Interviewer: The target is a DUF3791 domain-containing protein from Bacillota.

Target sequence: MSQTLQFKVFCIEQYKNKHNMTGAETMKRFKEYGVFNYLGSFFDVLHSTGAKYIVEDIDMFIAARQ

Starting nanobody, numbered sequentially like the target: QVQLVESGGGLVQAGDSLRLACAASGITLRRYVVGWFRQAPGKEREYIARISFSGKITYYADSVKGRYTISRDNAKNTAYLQMNSLKPEDTANYYCAAERGDPNGTLEEDYDYWGQGTQVTVSS

Co-folded model of the target and the binder:
């Protein structure tokens, strides 16, 4: 499994667990707001940062785009 | 109207530290990714650092990694760049900029708002 795919799965798992969503619902929301494009510019740092900062940042990113 | 205003630049000796501030008005900076750029005389503008919405996730260019620390204080609508172990080659105009978080954040075209710049000069 590529590092890119592993990172995407990690982000989906962390987000869905915090929001009590399914993986499919989470993927749909990430595609709607372009979450993976945003996270791509921080990829190496995000991989090492841990769960609580990643979901917080995604939430703030989605809120800023609404 | 939107303004980003850099401050804290100046003349320092090699090995010194400086802290730049980027104060925003007209926008709520917490809704933006903040980046720092620099431009030395006769050179193209260089992207050097960016900080995520939460302030907890950062990126640094290799030229400054380990020496510079970007931070933000969303309550003060301000971002900062701590520059340590300064070298003469760090001499440049330093600019802060804000973008909505599009993933092409290394390109000047992706940043919506720019400061006027603050000069940092490092003598040997």
């Amino acid at each position: 499994m590529s590092q890119t795919l592993q990172f995407k799965v990690f982000c989906i798992e962390q987000y869905k667990n915090k929001h009590n969503m399914t993986g499919a619902e989470t993927m749909k929301r990430f595609k709607e707001y372009g979450v993976f494009n945003y996270l791509g510019s921080f990829f190496d740092v995000l991989h090492s940062t841990g769960a609580k900062y990643i979901v917080e940042d995604i939430d703030m990113f989605i809120a800023a785009r609404q | 109207q939107v303004q980003l205003v850099e401050s804290g630049g100046g003349l320092v000796q090699a090995g010194d530290s400086l802290r730049l501030a980027c104060a925003a008005s007209g926008i709520t900076l917490r809704r933006y990714v903040v980046g720092w750029f620099r431009q030395a005389p006769g050179k193209e503008r260089e992207y050097i650092a960016r900080i995520s919405f939460s302030g907890k996730i950062t990126y640094y260019a290799d030229s400054v990694k380990g020496r510079y620390t970007i931070s933000r204080d969303n309550a003060k609508n301000t971002a900062y760049l701590q520059m340590n172990s300064l070298k003469p080659e760090d001499t440049a105009n330093y600019y802060c900029a804000a973008e909505r978080g599009d993933p092409n954040g290394t390109l000047e075209e992706d940043y919506d708002y720019w400061g006027q710049g603050t000069q940092v000069t490092v003598s040997s």

Designer: Every structure and effect on binding here comes from a model's predictions, with nothing measured.

Interviewer: What does G to E at position 101 of the nanobody do?

Designer: This CDR3 glycine only grazes the target's Y38 and F61. Predicted binding is reduced, and the glutamate has no reliable placement. A charged side chain may fit poorly beside those rings.

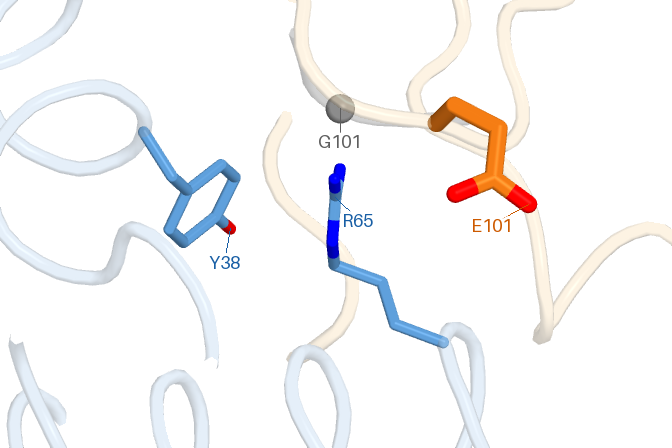
G to E at position 101, overlaid on the earlier pose near Y38 and R65, with the old residue gray, the new orange and the target blue. Dashes in these pictures mark polar contacts in a single prediction; some don't hold up in repeat predictions, and the text doesn't count them.

Interviewer: Back on the starting design, what about R to N at position 31 with S to F at position 52?

Designer: R31, in CDR1, touches the target's A64 and hydrogen-bonds to its backbone. S52, in CDR2, meets the target's F42 and hydrogen-bonds to D57. The pair is predicted to improve binding and becomes the best design so far. Both hydrogen bonds go, but N31 still touches A64, and F52 nestles against the target's Y38, F42, V45 and L46. Covering that hydrophobic patch plausibly helps, though the substitutions aren't separated here.

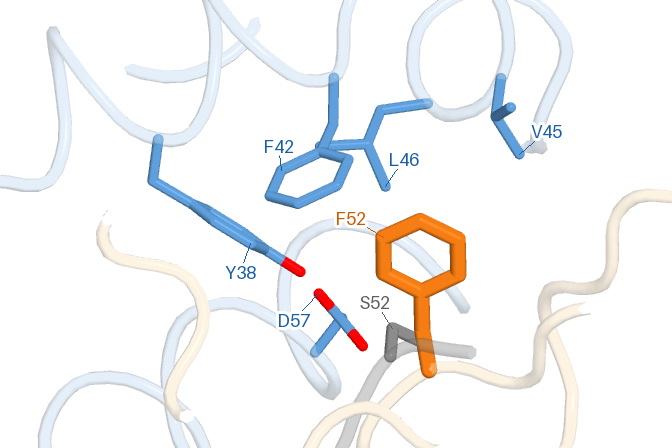
S to F at position 52, with target residues Y38, F42, V45, L46 and D57.

Interviewer: And adding S to N at position 54?

Designer: S54 rests against the target's E56. The result is a large predicted loss, with no dependable model of the complex. The contacts don't explain why so modest a change costs so much.

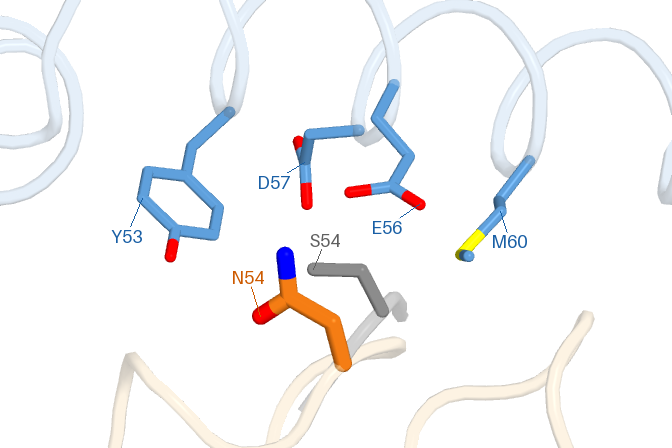
S to N at position 54, with target residues Y53, E56, D57 and M60.

Interviewer: How about F to R at position 52 with F to L at position 53?

Designer: F52 covers the hydrophobic patch. F53 lies against the target's Y38, M60 and F61, its backbone hydrogen-bonded to D57. Predicted binding is greatly reduced, and the arrangement is uncertain. Putting a charge on the patch is a likely cause, but both rings go at once.

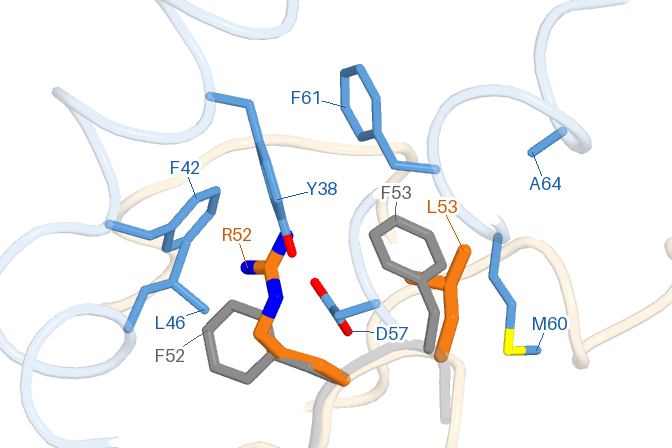
F to R at position 52 and F to L at position 53, overlaid on the earlier pose near the target's Y38, F42, L46 and F61.

Interviewer: Suppose it's F to L at position 52 and F to Y at position 53.

Designer: These replace the same rings, on the patch and beside the target's M60 and F61. Predicted binding is essentially unchanged, so both phenylalanines stay. L52 touches the target's F42, L46 and D57, while Y53 of the binder keeps the old contacts and adds a hydrogen bond to the target's R65. Preserving hydrophobic bulk seems sufficient here.

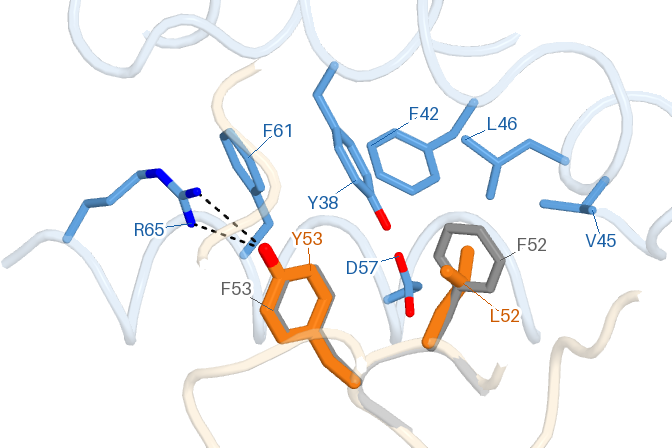
F to L at position 52 and F to Y at position 53, with target residues including F42, L46, F61 and R65.

Interviewer: What of I to N at position 57 with Y to D at position 59?

Designer: The binder's I57 touches the target's L46, T49, Y53 and D57, and Y59 touches V45. Predicted binding holds about level, and neither is kept. N57 retains only L46, D59 still meets V45, and the binder's K56 loses its salt bridge to the target's E56. A new backbone hydrogen bond from S54 to the target's D57 may compensate.

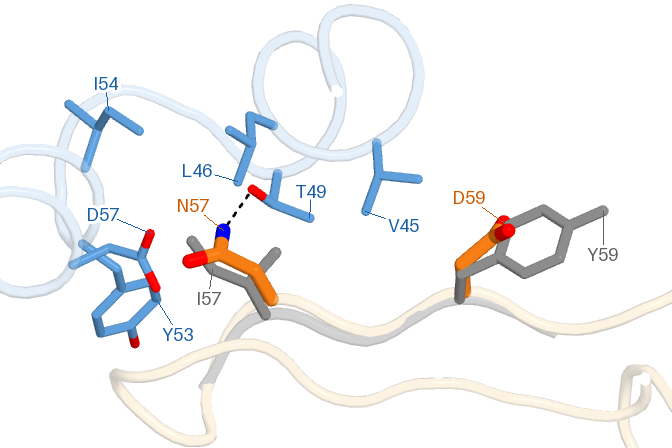
I to N at position 57 and Y to D at position 59, with target residues including V45, L46 and T49.

Interviewer: And I to E at position 57 alone?

Designer: That isoleucine sits between the target's L46 and D57, among others. The substitution is expected to hurt badly. No trustworthy pose emerges, but a carboxylate there would probably be repelled by D57.

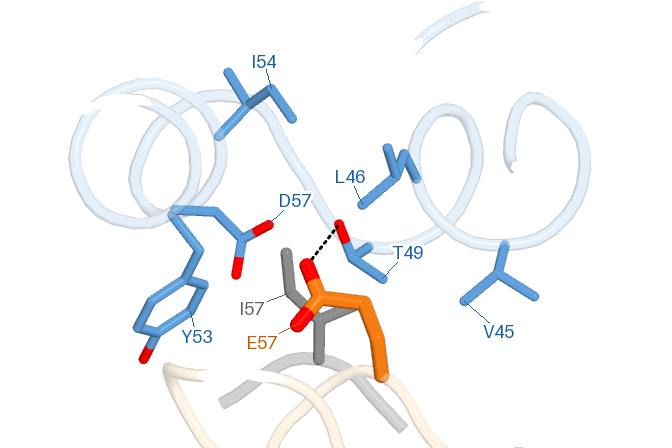
I to E at position 57, with target residues including L46, T49, Y53 and D57.

Interviewer: What happens with S to I at position 54 and G to L at position 101?

Designer: S54 contacts the target's E56, while G101 brushes its Y38, F42, F61 and R65. Together they bring a large predicted loss and an unresolved pose. Isoleucine may suit its acidic neighbour poorly, or leucine may crowd the glycine's space.

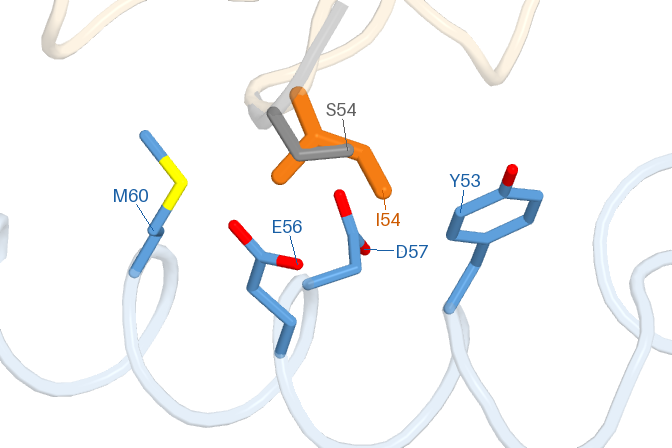
S to I at position 54, with target residues Y53, E56, D57 and M60.

Interviewer: Take N to Y at position 31, R to L at position 50 and I to A at position 57.

Designer: On the target, N31 meets A64, R50 meets F42, and I57 lies by L46 and T49. Predicted binding is sharply reduced, with no reliable structure. Shortening the side chains at 50 and 57 could leave gaps, but no single substitution can be blamed.

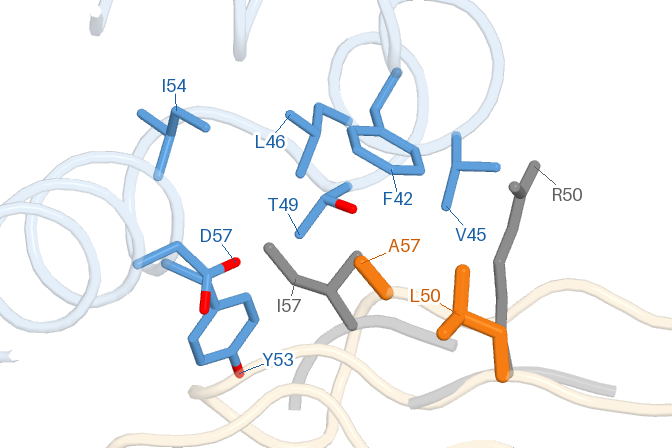
R to L at position 50 and I to A at position 57, with target residues including F42, L46 and T49.

Interviewer: How do V to L at position 33, S to N at position 54 and E to Q at position 99 fare?

Designer: V33 has no consistent contact, S54 touches the target's E56, and E99 skims its F42. This is a large predicted gain, and the new best design so far. L33 reaches F42, N54 hydrogen-bonds to the backbone of the target's Y53, and Q99 still only skims F42. Since N54 alone is predicted to impair binding, its effect evidently depends on its companions. Perhaps the longer leucine or the removed charge settles the loops around F42.

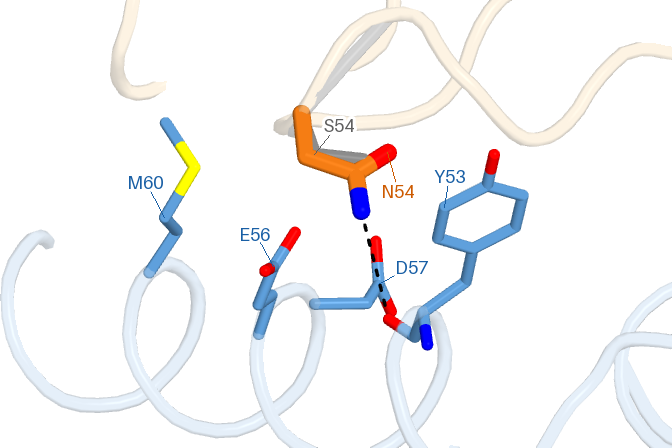
S to N at position 54, with target residues Y53, E56, D57 and M60.

Interviewer: On that design, what does G to Y at position 101 do?

Designer: The glycine lightly touches the target's Y38, F42, F61 and R65. Tyrosine is predicted to impair binding severely. Yet it makes extensive contacts, including hydrogen bonds to the target's S41, R65 and the backbone of N37 and Y38. Meanwhile the binder's P103 loses S41 and F42, suggesting that the ring displaces CDR3. Extra contacts needn't mean a better fit.

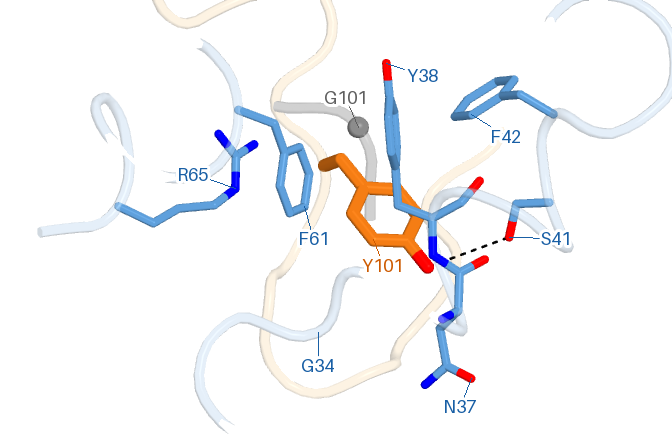
G to Y at position 101, with target residues including N37, Y38, S41, F42 and R65.

Interviewer: What about I to T at position 57?

Designer: The isoleucine still lies against the target's L46, T49, Y53 and D57. Predicted binding is improved, making this the best design so far. T57 trades those contacts for a hydrogen bond to T49, and N54 gains backbone and side-chain hydrogen bonds to the target's D57, though F52 loses Y38. The smaller, polar residue probably lets CDR2 seat more closely.

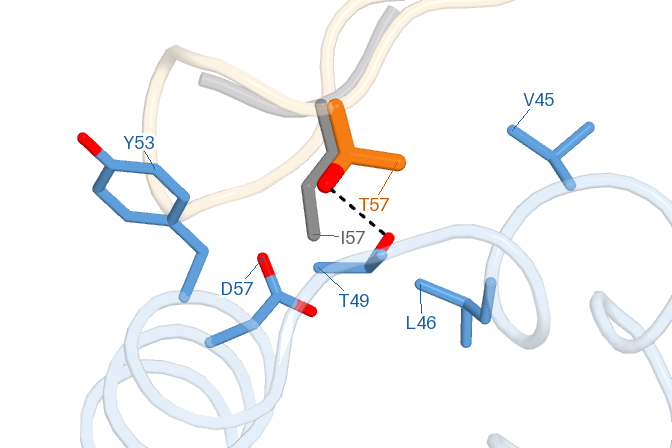
I to T at position 57, with target residues V45, L46, T49, Y53 and D57.

Interviewer: Consider N to H at position 31, F to L at position 52 and N to L at position 54.

Designer: On the target, N31 touches A64, F52 covers F42, V45 and L46, and N54 hydrogen-bonds to Y53 and D57. The design shows a large predicted loss and cannot be placed with confidence. Leucine at 52 is tolerated in an earlier pairing, so I suspect the loss of N54's polar side chain, though it isn't isolated.

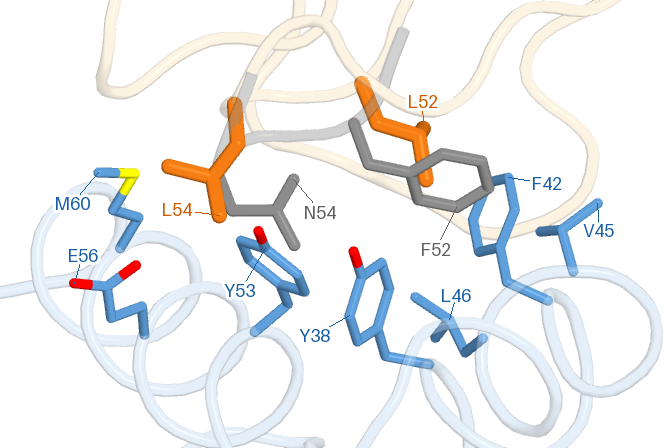
F to L at position 52 and N to L at position 54, with target residues including F42, L46, Y53 and E56.

Interviewer: And R to N at position 50, N to I at position 54 and Y to H at position 59?

Designer: R50 leans on the target's F42, N54 bonds to its Y53 and D57, and Y59 touches its V45. These are expected to hurt greatly, and the pose is uncertain. Isoleucine cannot supply asparagine's side-chain hydrogen bonds, but the other substitutions may also contribute.

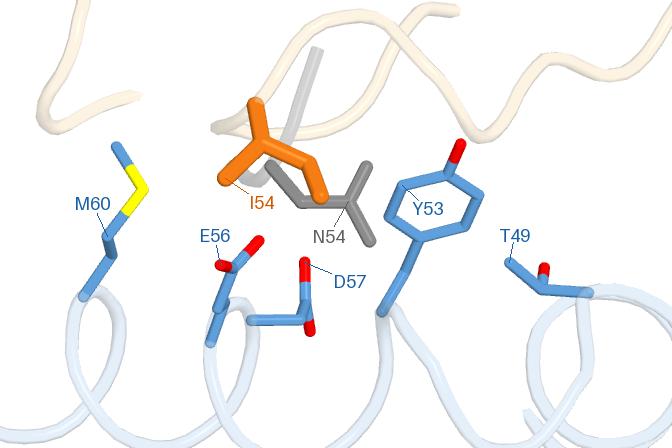
N to I at position 54, with target residues T49, Y53, E56, D57 and M60.

Interviewer: What does D to S at position 102 change?

Designer: D102 forms a salt bridge with the target's R65. Predicted binding is about the same, and aspartate stays. Serine hydrogen-bonds to R65 instead, so a neutral polar partner appears adequate.

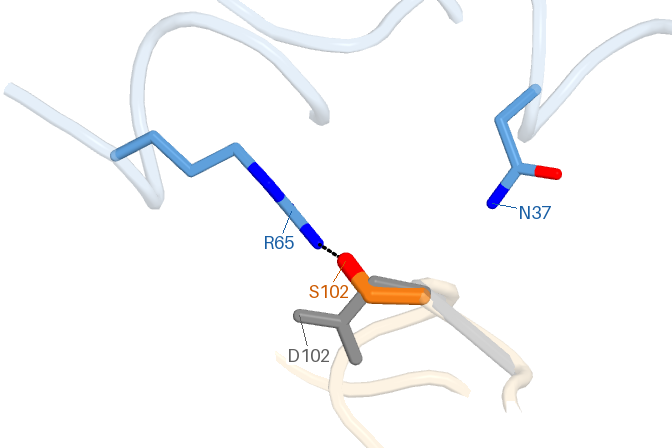
D to S at position 102, with target residues N37 and R65.

Interviewer: What about F to S at position 52?

Designer: The ring covers the target's F42, V45 and L46. Restoring the starting serine greatly reduces predicted binding and leaves no dependable pose. Serine is presumably too small and polar for the patch, which supports a role for F52 in the earlier predicted gain.

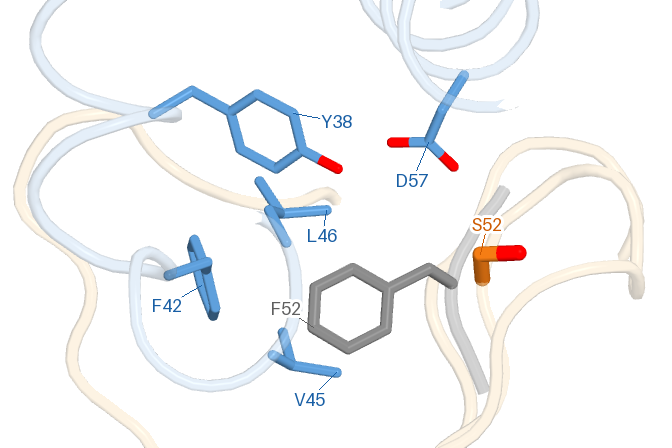
F to S at position 52, with target residues Y38, F42, V45, L46 and D57.

Interviewer: And N to R at position 31 with T to I at position 57?

Designer: N31 touches the target's A64, and T57 hydrogen-bonds to its T49. This reversion is predicted to impair binding. R31 regains its hydrogen bond to A64's backbone and I57 its former contacts, but N54 loses its bond to the target's Y53 and its backbone bond to D57. That fits threonine's advantage on its own, while leaving position 31's effect unclear.

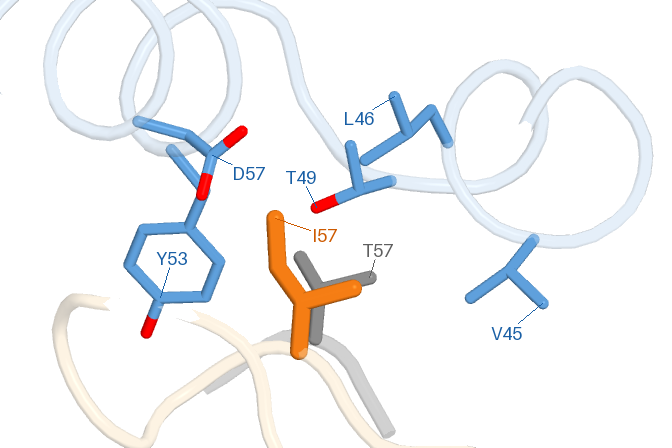
T to I at position 57, with target residues V45, L46, T49, Y53 and D57.

Interviewer: How does F to L at position 53 do alone?

Designer: F53 contacts the target's Y38, D57, M60 and F61. Predicted binding is roughly unchanged, so phenylalanine stays. Leucine keeps M60, F61 and the backbone hydrogen bond to D57, while the binder's L33 picks up Y38. A ring seems optional here, which points toward R52 as the problem in the earlier pair.

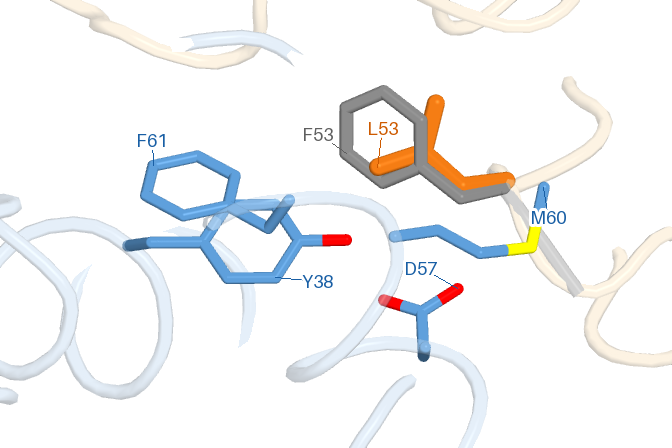
F to L at position 53, with target residues Y38, D57, M60 and F61.

Interviewer: Which design is best overall?

Designer: The one carrying N31, L33, F52, N54, T57 and Q99. Its predicted binding is greatly improved over the start, and its interface is modelled with confidence.

Its sequence is: QVQLVESGGGLVQAGDSLRLACAASGITLRNYLVGWFRQAPGKEREYIARIFFNGKTTYYADSVKGRYTISRDNAKNTAYLQMNSLKPEDTANYYCAAQRGDPNGTLEEDYDYWGQGTQVTVSS

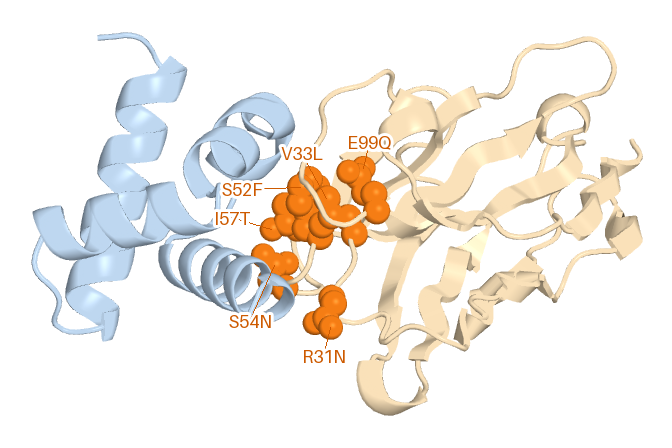
The whole final complex, with the target pale blue, the binder pale orange and side chains that differ from the start as orange spheres.

Interviewer: So what does this target want from a binder?

Designer: The predictions favor hydrophobic bulk at binder positions 52 and 53, covering the target's F42, V45 and L46 and its Y38, M60 and F61. Phenylalanine serves at both, with some room for leucine, while L33 and R50 also meet F42.

Beside that core, they favor small, neutral hydrogen-bonding residues: T57 for the target's T49, and N54 for its Y53 and D57, though N54 is favored only alongside L33 and Q99. In CDR3, they favor glycine at 101 and accept aspartate or serine at 102, facing the target's R65.

They argue against serine at 52, glutamate at 57 and larger residues at 101. Arginine at 52 and hydrophobic residues at 54 also look unfavorable, although those appear only in combination with other substitutions.